# Tuning a helical minibinder against NsrR

The most distinctive residue at this site on NsrR, an HTH-type transcriptional regulator, is an arginine with two jobs. In the starting model it formed a salt bridge with the 74-residue minibinder while also lying against two of its hydrophobic side chains.

Target sequence: MKLTLYSDYSLRVLMYAARKDERVQIDEIAKFYGISKNHLTKVVNNLATLGYLETTRGRGGGIRIKMAPEEINIGALIRKTEENFTLVECFDRETNTCPIAGICGLQNVLGEALNAYLSVLDKYTLQDVLFRKIAL

Starting binder: NEAEREARRLLRDGREKLEEYRKNGASKKDALFYLQMLYDRKDEIQRLEGPISPEVKKQLETLMEEFKKYIRSQ

Predicted complex (target, then binder):
Amino acid sequence: MKLTLYSDYSLRVLMYAARKDERVQIDEIAKFYGISKNHLTKVVNNLATLGYLETTRGRGGGIRIKMAPEEINIGALIRKTEENFTLVECFDRETNTCPIAGICGLQNVLGEALNAYLSVLDKYTLQDVLFRKIAL
Amino acid sequence: NEAEREARRLLRDGREKLEEYRKNGASKKDALFYLQMLYDRKDEIQRLEGPISPEVKKQLETLMEEFKKYIRSQ
Repeated sequence: MKLTLYSDYSLRVLMYAARKDERVQIDEIAKFYGISKNHLTKVVNNLATLGYLETTRGRGGGIRIKMAPEEINIGALIRKTEENFTLVECFDRETNTCPIAGICGLQNVLGEALNAYLSVLDKYTLQDVLFRKIAL
Repeated sequence: NEAEREARRLLRDGREKLEEYRKNGASKKDALFYLQMLYDRKDEIQRLEGPISPEVKKQLETLMEEFKKYIRSQ
């Protein structure tokens, strides 16, 4: 099981922004993770389009969390950032015309595994994973 | 190896951040935020391939304790 870099970076950006809970520059996040600013800019723009972040242009601008962390379901987020989770459906519903019936059985097993993975993520919001306890 | 390289980078960046905080001042909130991020990144690095040298591990732990000390003094 693996997430794309896009989903990975989306989670990192949202965690950073939610913990900060104020406006931050993309450069700050890029520097912390050692990630290309160009890659993060694309991620941020997508997250803003999806409604998770708001962006402000210009000097003194940046990003901040828009959707409350308790409203950000992890499973829903991952489905949106991993657009290719949906496998190609068998085009023919009748088994007699499907020359790859054995391959279709494998797709069913893989689909079951994917559903189990997403079902676990559906149990959590960003808020649930946002802060760890640190003994000062 | 990848884990060692990332651990050394985290150590360097964390030391720079703590020095910046000591010089310019930082709120307890800002310092705690950064410490949270350091712990998360350390855990991620431990899942990368390759061992982290005992020296670097100890230096990271020392850095974490210095951050805690800074936070307590705020």

The structures here were computed, so every effect on binding is a prediction rather than a measurement. Each candidate was made by changing the binder that was the running best at the time.

## R9L/E44W

With R9L/E44W, the running best was predicted to remain the better binder. Binder R9 had hydrogen-bonded to the backbone of target K31, F32 and Y33, while binder E44 paired with target R12. Neither replacement could supply the same polar chemistry, but the candidate had no reliable placement to show which loss mattered.

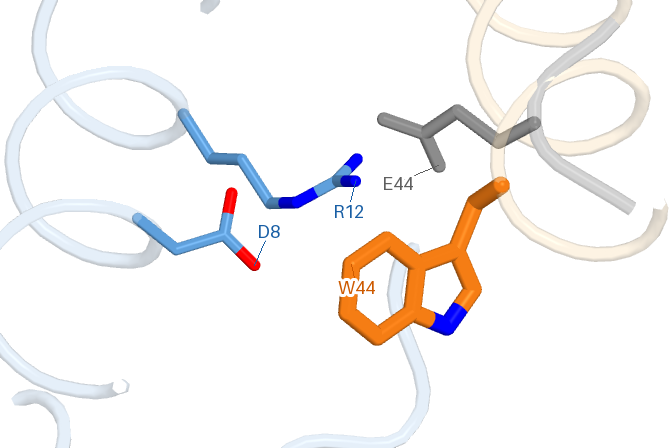
E44W near target D8 and R12, with the old side chain gray, the new one orange and target residues blue. Only one of the repeated predictions is pictured each time, with dashes for its possible hydrogen bonds; the text follows the consensus of the predictions, so the two can differ.

## M37W

The predicted affinity of M37W was compromised. Binder M37, on helix 2, had nestled among target Y16, R19 and F32. A rigid indole may be too bulky for that space, although the new binding geometry was uncertain.

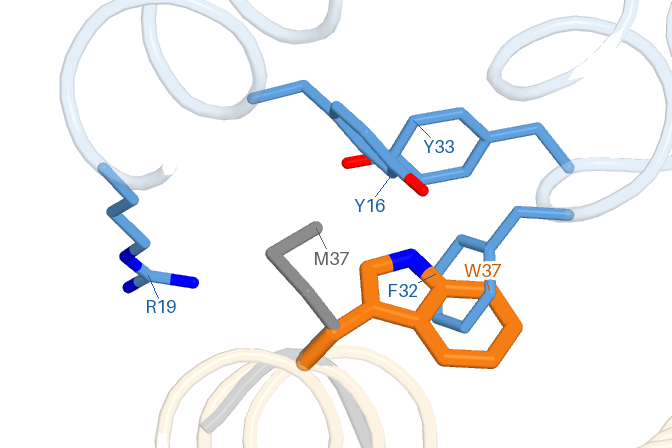
M37W laid onto the earlier design's pose, beside target Y16, R19, F32 and Y33.

## F33Y/L38T/D43E

Predicted affinity for F33Y/L38T/D43E went down sharply. Binder F33 had rested against target Y16, R19 and K20, L38 had grazed target F32, and D43 had paired with target R132. The added hydroxyl, a helix-unfriendly threonine or the longer acid could each have hurt, and no dependable complex emerged to separate them.

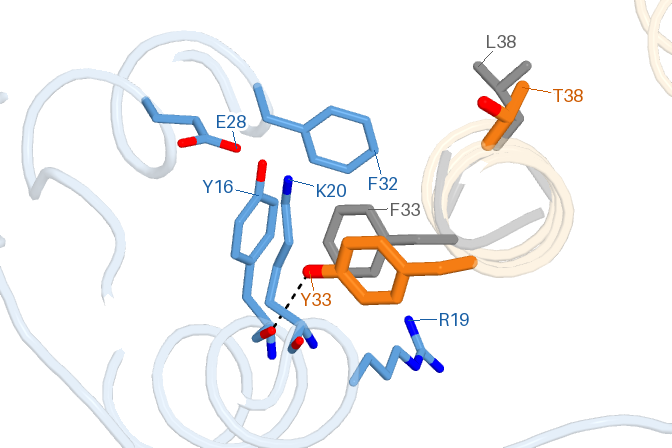
F33Y and L38T with target Y16, R19, K20, E28 and F32.

## M37E

For modeled binding, M37E was very harmful, and the binder found no convincing position. Although target R19 offered a nearby positive charge, methionine had also touched target Y16 and F32. Burying a carboxylate against those rings probably cost more than a salt bridge could repay.

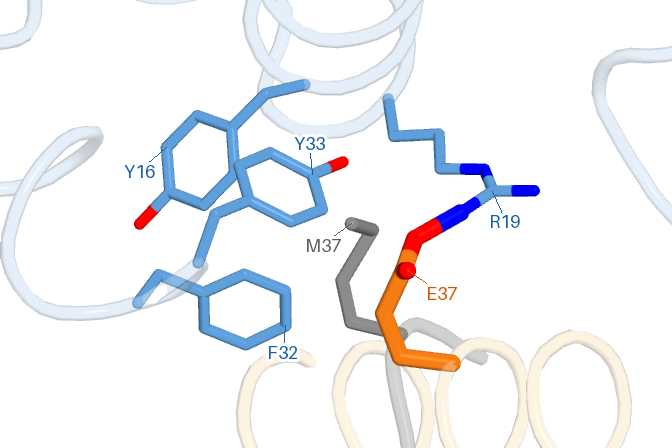
M37E among target Y16, R19, F32 and Y33.

## E44K

With E44K, predicted binding suffered badly. The change put a positive charge where glutamate had formed a salt bridge with target R12. Repulsion is the natural inference, though the resulting complex was too uncertain to show it.

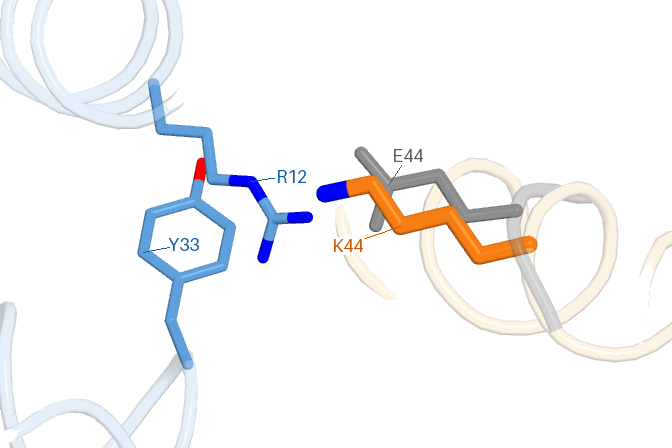
E44K beside target R12 and Y33.

## F33D/M37L/K68W

Modeled next was F33D/M37L/K68W, which appeared to impair binding severely. It altered both binder residues lying against target Y16 and R19, plus helix 3's K68, which had touched target L136 and hydrogen-bonded to the backbone of target A135. Trading a ring for an acid is a plausible culprit, but this was not isolated, and the new contacts were unresolved.

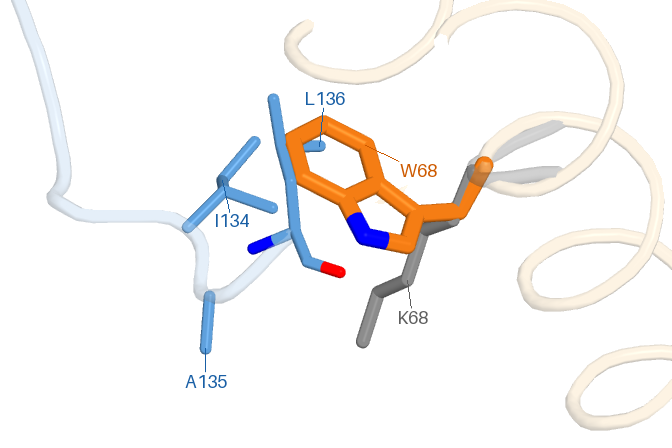
K68W laid onto the earlier design's pose, near target I134, A135 and L136.

## F33W/K68F

Against F33W/K68F, the running best was predicted to be the far better binder. Tryptophan may have crowded target Y16, R19 and K20, while phenylalanine could not donate lysine's hydrogen bond to target A135. Without a trustworthy arrangement, both explanations stayed open.

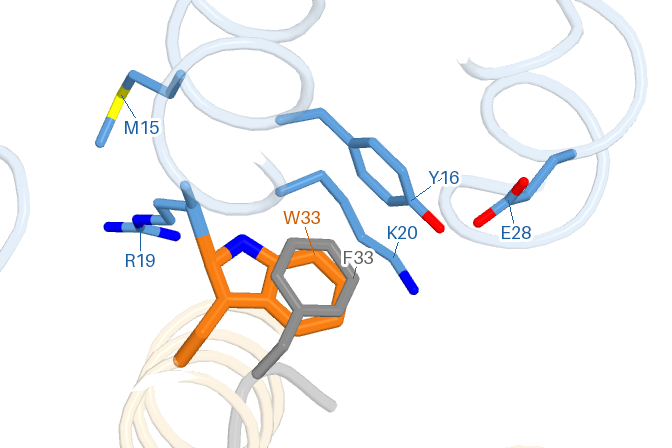
F33W with target M15, Y16, R19, K20 and E28.

## Q36V

The predicted affinity of Q36V was improved, making it the running best. Glutamine had touched target F131 and I134 and hydrogen-bonded to the backbone of target R132. Valine instead sat against target R19 and I134, and binder R41 gained contact with target Y33. A compact nonpolar group apparently suited this spot well enough to outweigh the lost hydrogen bond.

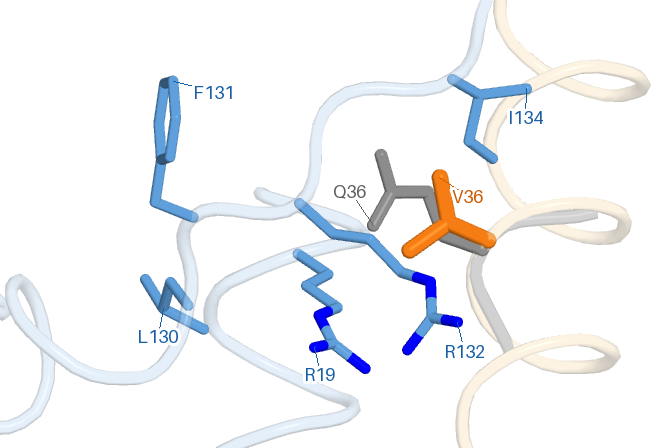
Q36V among target R19, L130, F131, R132 and I134.

## R9V/F33Q

Predicted affinity for R9V/F33Q fell steeply, with no credible bound arrangement. Valine could not reproduce arginine's hydrogen bonds to the target backbone, and glutamine offered no ring to target Y16, R19 and K20. Either loss could have contributed.

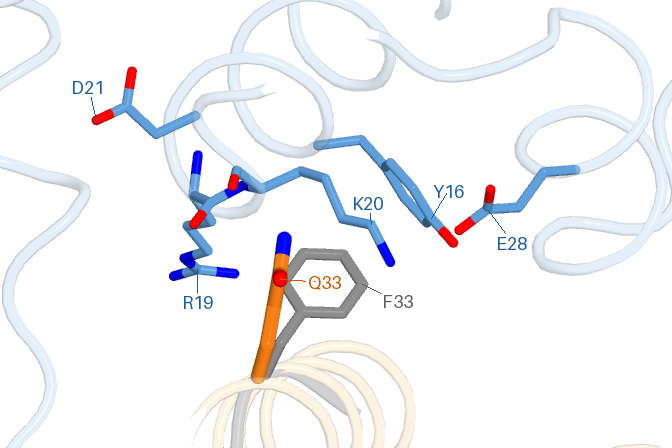
F33Q laid onto the earlier design's pose, near target Y16, R19, K20, D21 and E28.

## L38M/Y39L

For computed binding, L38M/Y39L was beneficial, and both changes were carried forward. Binder position 38 still only brushed target F32. L39 kept tyrosine's contacts with target R132 and I134, and its backbone regained a hydrogen bond to R132 seen in the starting model. On helix 1, binder D13 and E16 gained salt bridges with target K31. This suggests a small resettling of the binder, attributable to neither change alone.

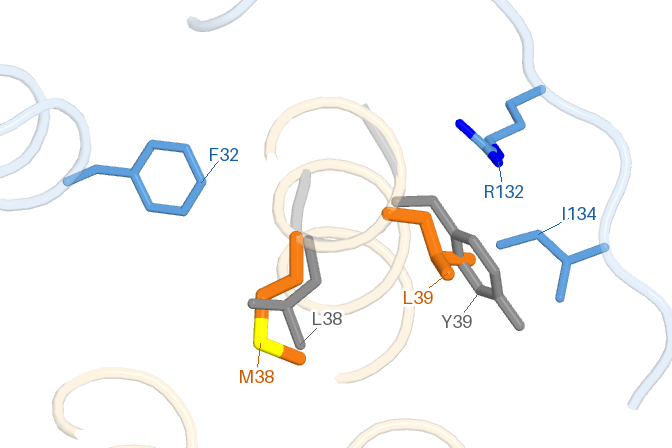
Y39L and L38M with target F32, R132 and I134.

## E4M/I52V/F67W

With E4M/I52V/F67W, predicted binding suffered. None of these positions touched the target consistently, before or after. Yet both salt bridges to target K31 disappeared, while binder R41 moved away from target R12 and hydrogen-bonded to the backbone of target F32. The effect was presumably indirect, perhaps through the binder's own packing.

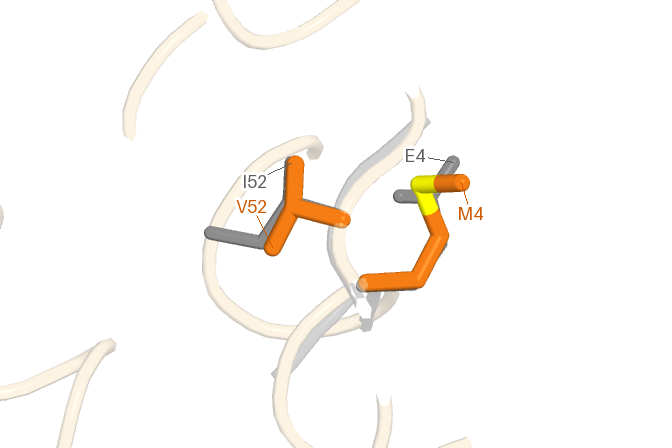
E4M and I52V, with no target residue close enough to draw.

## D13V/K28R/L48M

In the model, D13V/K28R/L48M appeared to enhance binding, and it became the running best. V13 traded a salt bridge with target K31 for packing against it, R28 skimmed target L136, and loop residue M48 made no lasting contact. Binder L10 now met target F32, while binder R9 gave up its hydrogen bonds to the target backbone and leaned on target G34. Helix 1 may have found a more hydrophobic fit, though no change was tested separately.

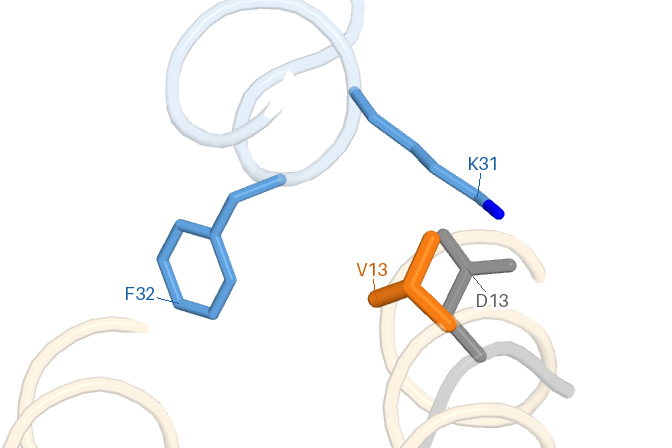
D13V beside target K31 and F32.

## L39W/D40E/D43K

The running best was expected to bind better than L39W/D40E/D43K. W39 still touched target R132 and I134, and E40 kept the salt bridges to target R19 and R132. However, K43 replaced an attraction to R132 with a like charge, and binder V36 lost contact with both arginines. Repulsion and added bulk were both plausible causes.

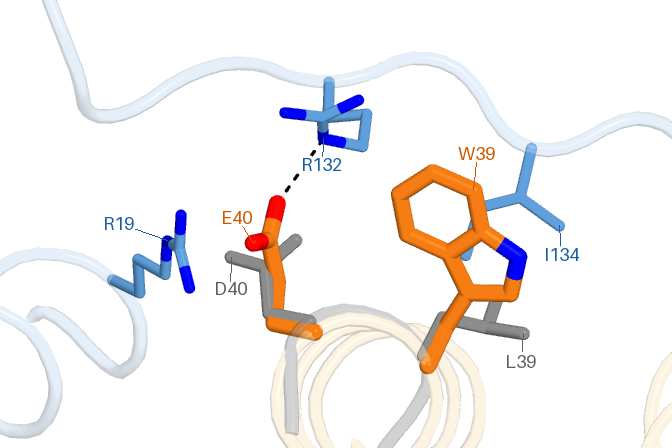
D40E and L39W with target R19, R132 and I134.

## D40L

Computed affinity for D40L was compromised. Leucine made contact with target R19 and I134 but gave up the salt bridges to target R19 and R132. Binder L35 and V36 also lost contacts. Hydrophobic packing seemed a poor substitute for an acid between two arginines.

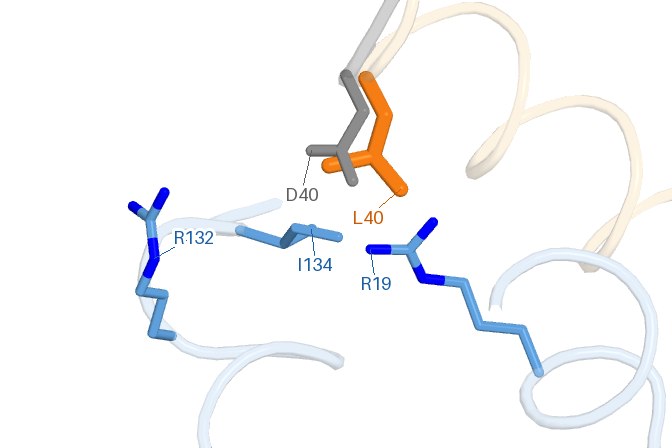
D40L among target R19, R132 and I134.

## R15Q/M64F

Predicted affinity for R15Q/M64F stayed about the same, and the changes were not kept. Neither position engaged the target steadily with either side chain, consistent with the neutral result.

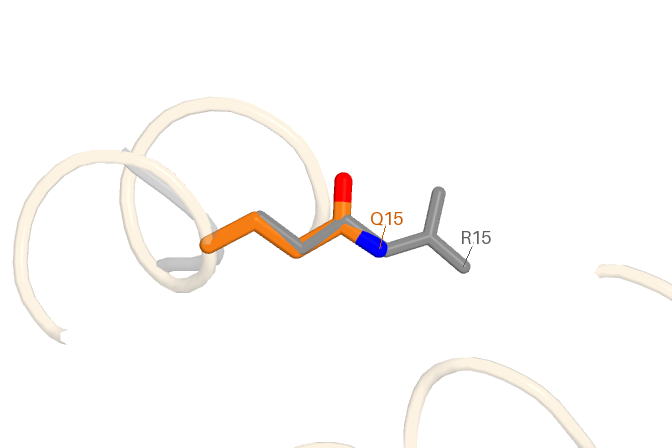
R15Q, with no target residue near enough to draw.

## E16W

For modeled binding, E16W was essentially inconsequential, so the running best stood. The salt bridge to target K31 vanished and tryptophan found no stable partner. That bridge probably contributed little, as is common for ion pairs exposed to water.

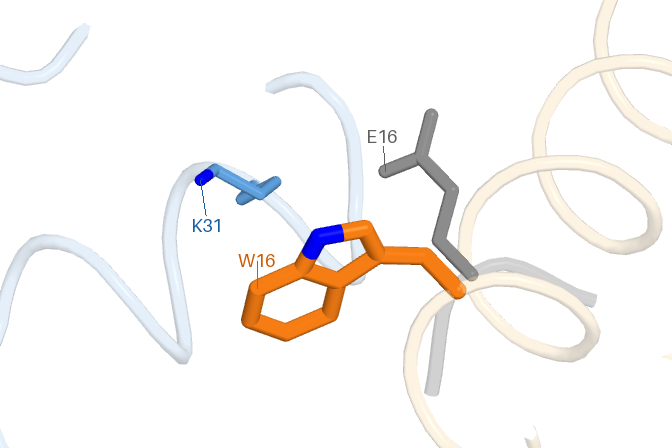
E16W near target K31.

## The overall best

The best design carried D13V/K28R/Q36V/L38M/Y39L/L48M. It was predicted to bind far better than the start, with a confidently modeled interface.

Final binder: NEAEREARRLLRVGREKLEEYRKNGASRKDALFYLVMMLDRKDEIQRMEGPISPEVKKQLETLMEEFKKYIRSQ

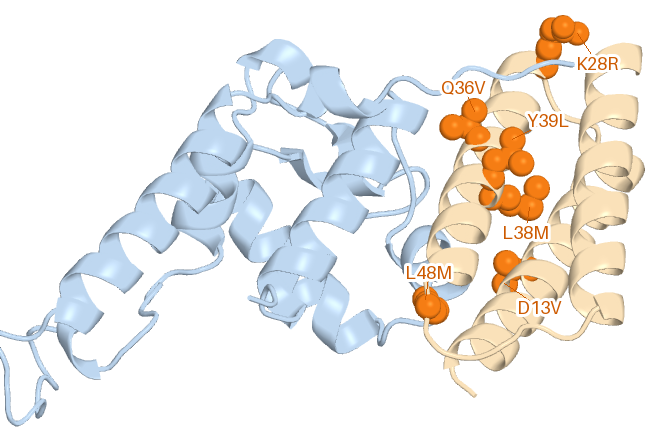
The final complex, with the target pale blue, the binder pale orange and side chains that differ from the start as orange spheres.

## What NsrR wants from a binder

The predictions favored a hydrophobic center on binder helix 2, with F33 against target Y16, R19 and K20, and flexible M37 against target Y16, R19 and F32. Beside them, compact V36 and aliphatic L39 suited target R132 and I134. Acids were favored facing the target's arginines: binder D40 for R19 and R132, D43 for R132, and E44 for R12. At the edges, binder L10 and V13 gave nonpolar contact to target F32 and K31, while binder K68, I71 and R72 held the target's C-terminal end.

The models argued against tryptophan or glutamate at binder position 37, leucine at 40 and charge reversal at 44, each tested alone. Replacing binder F33 or K68 also looked risky, although those changes always came with others.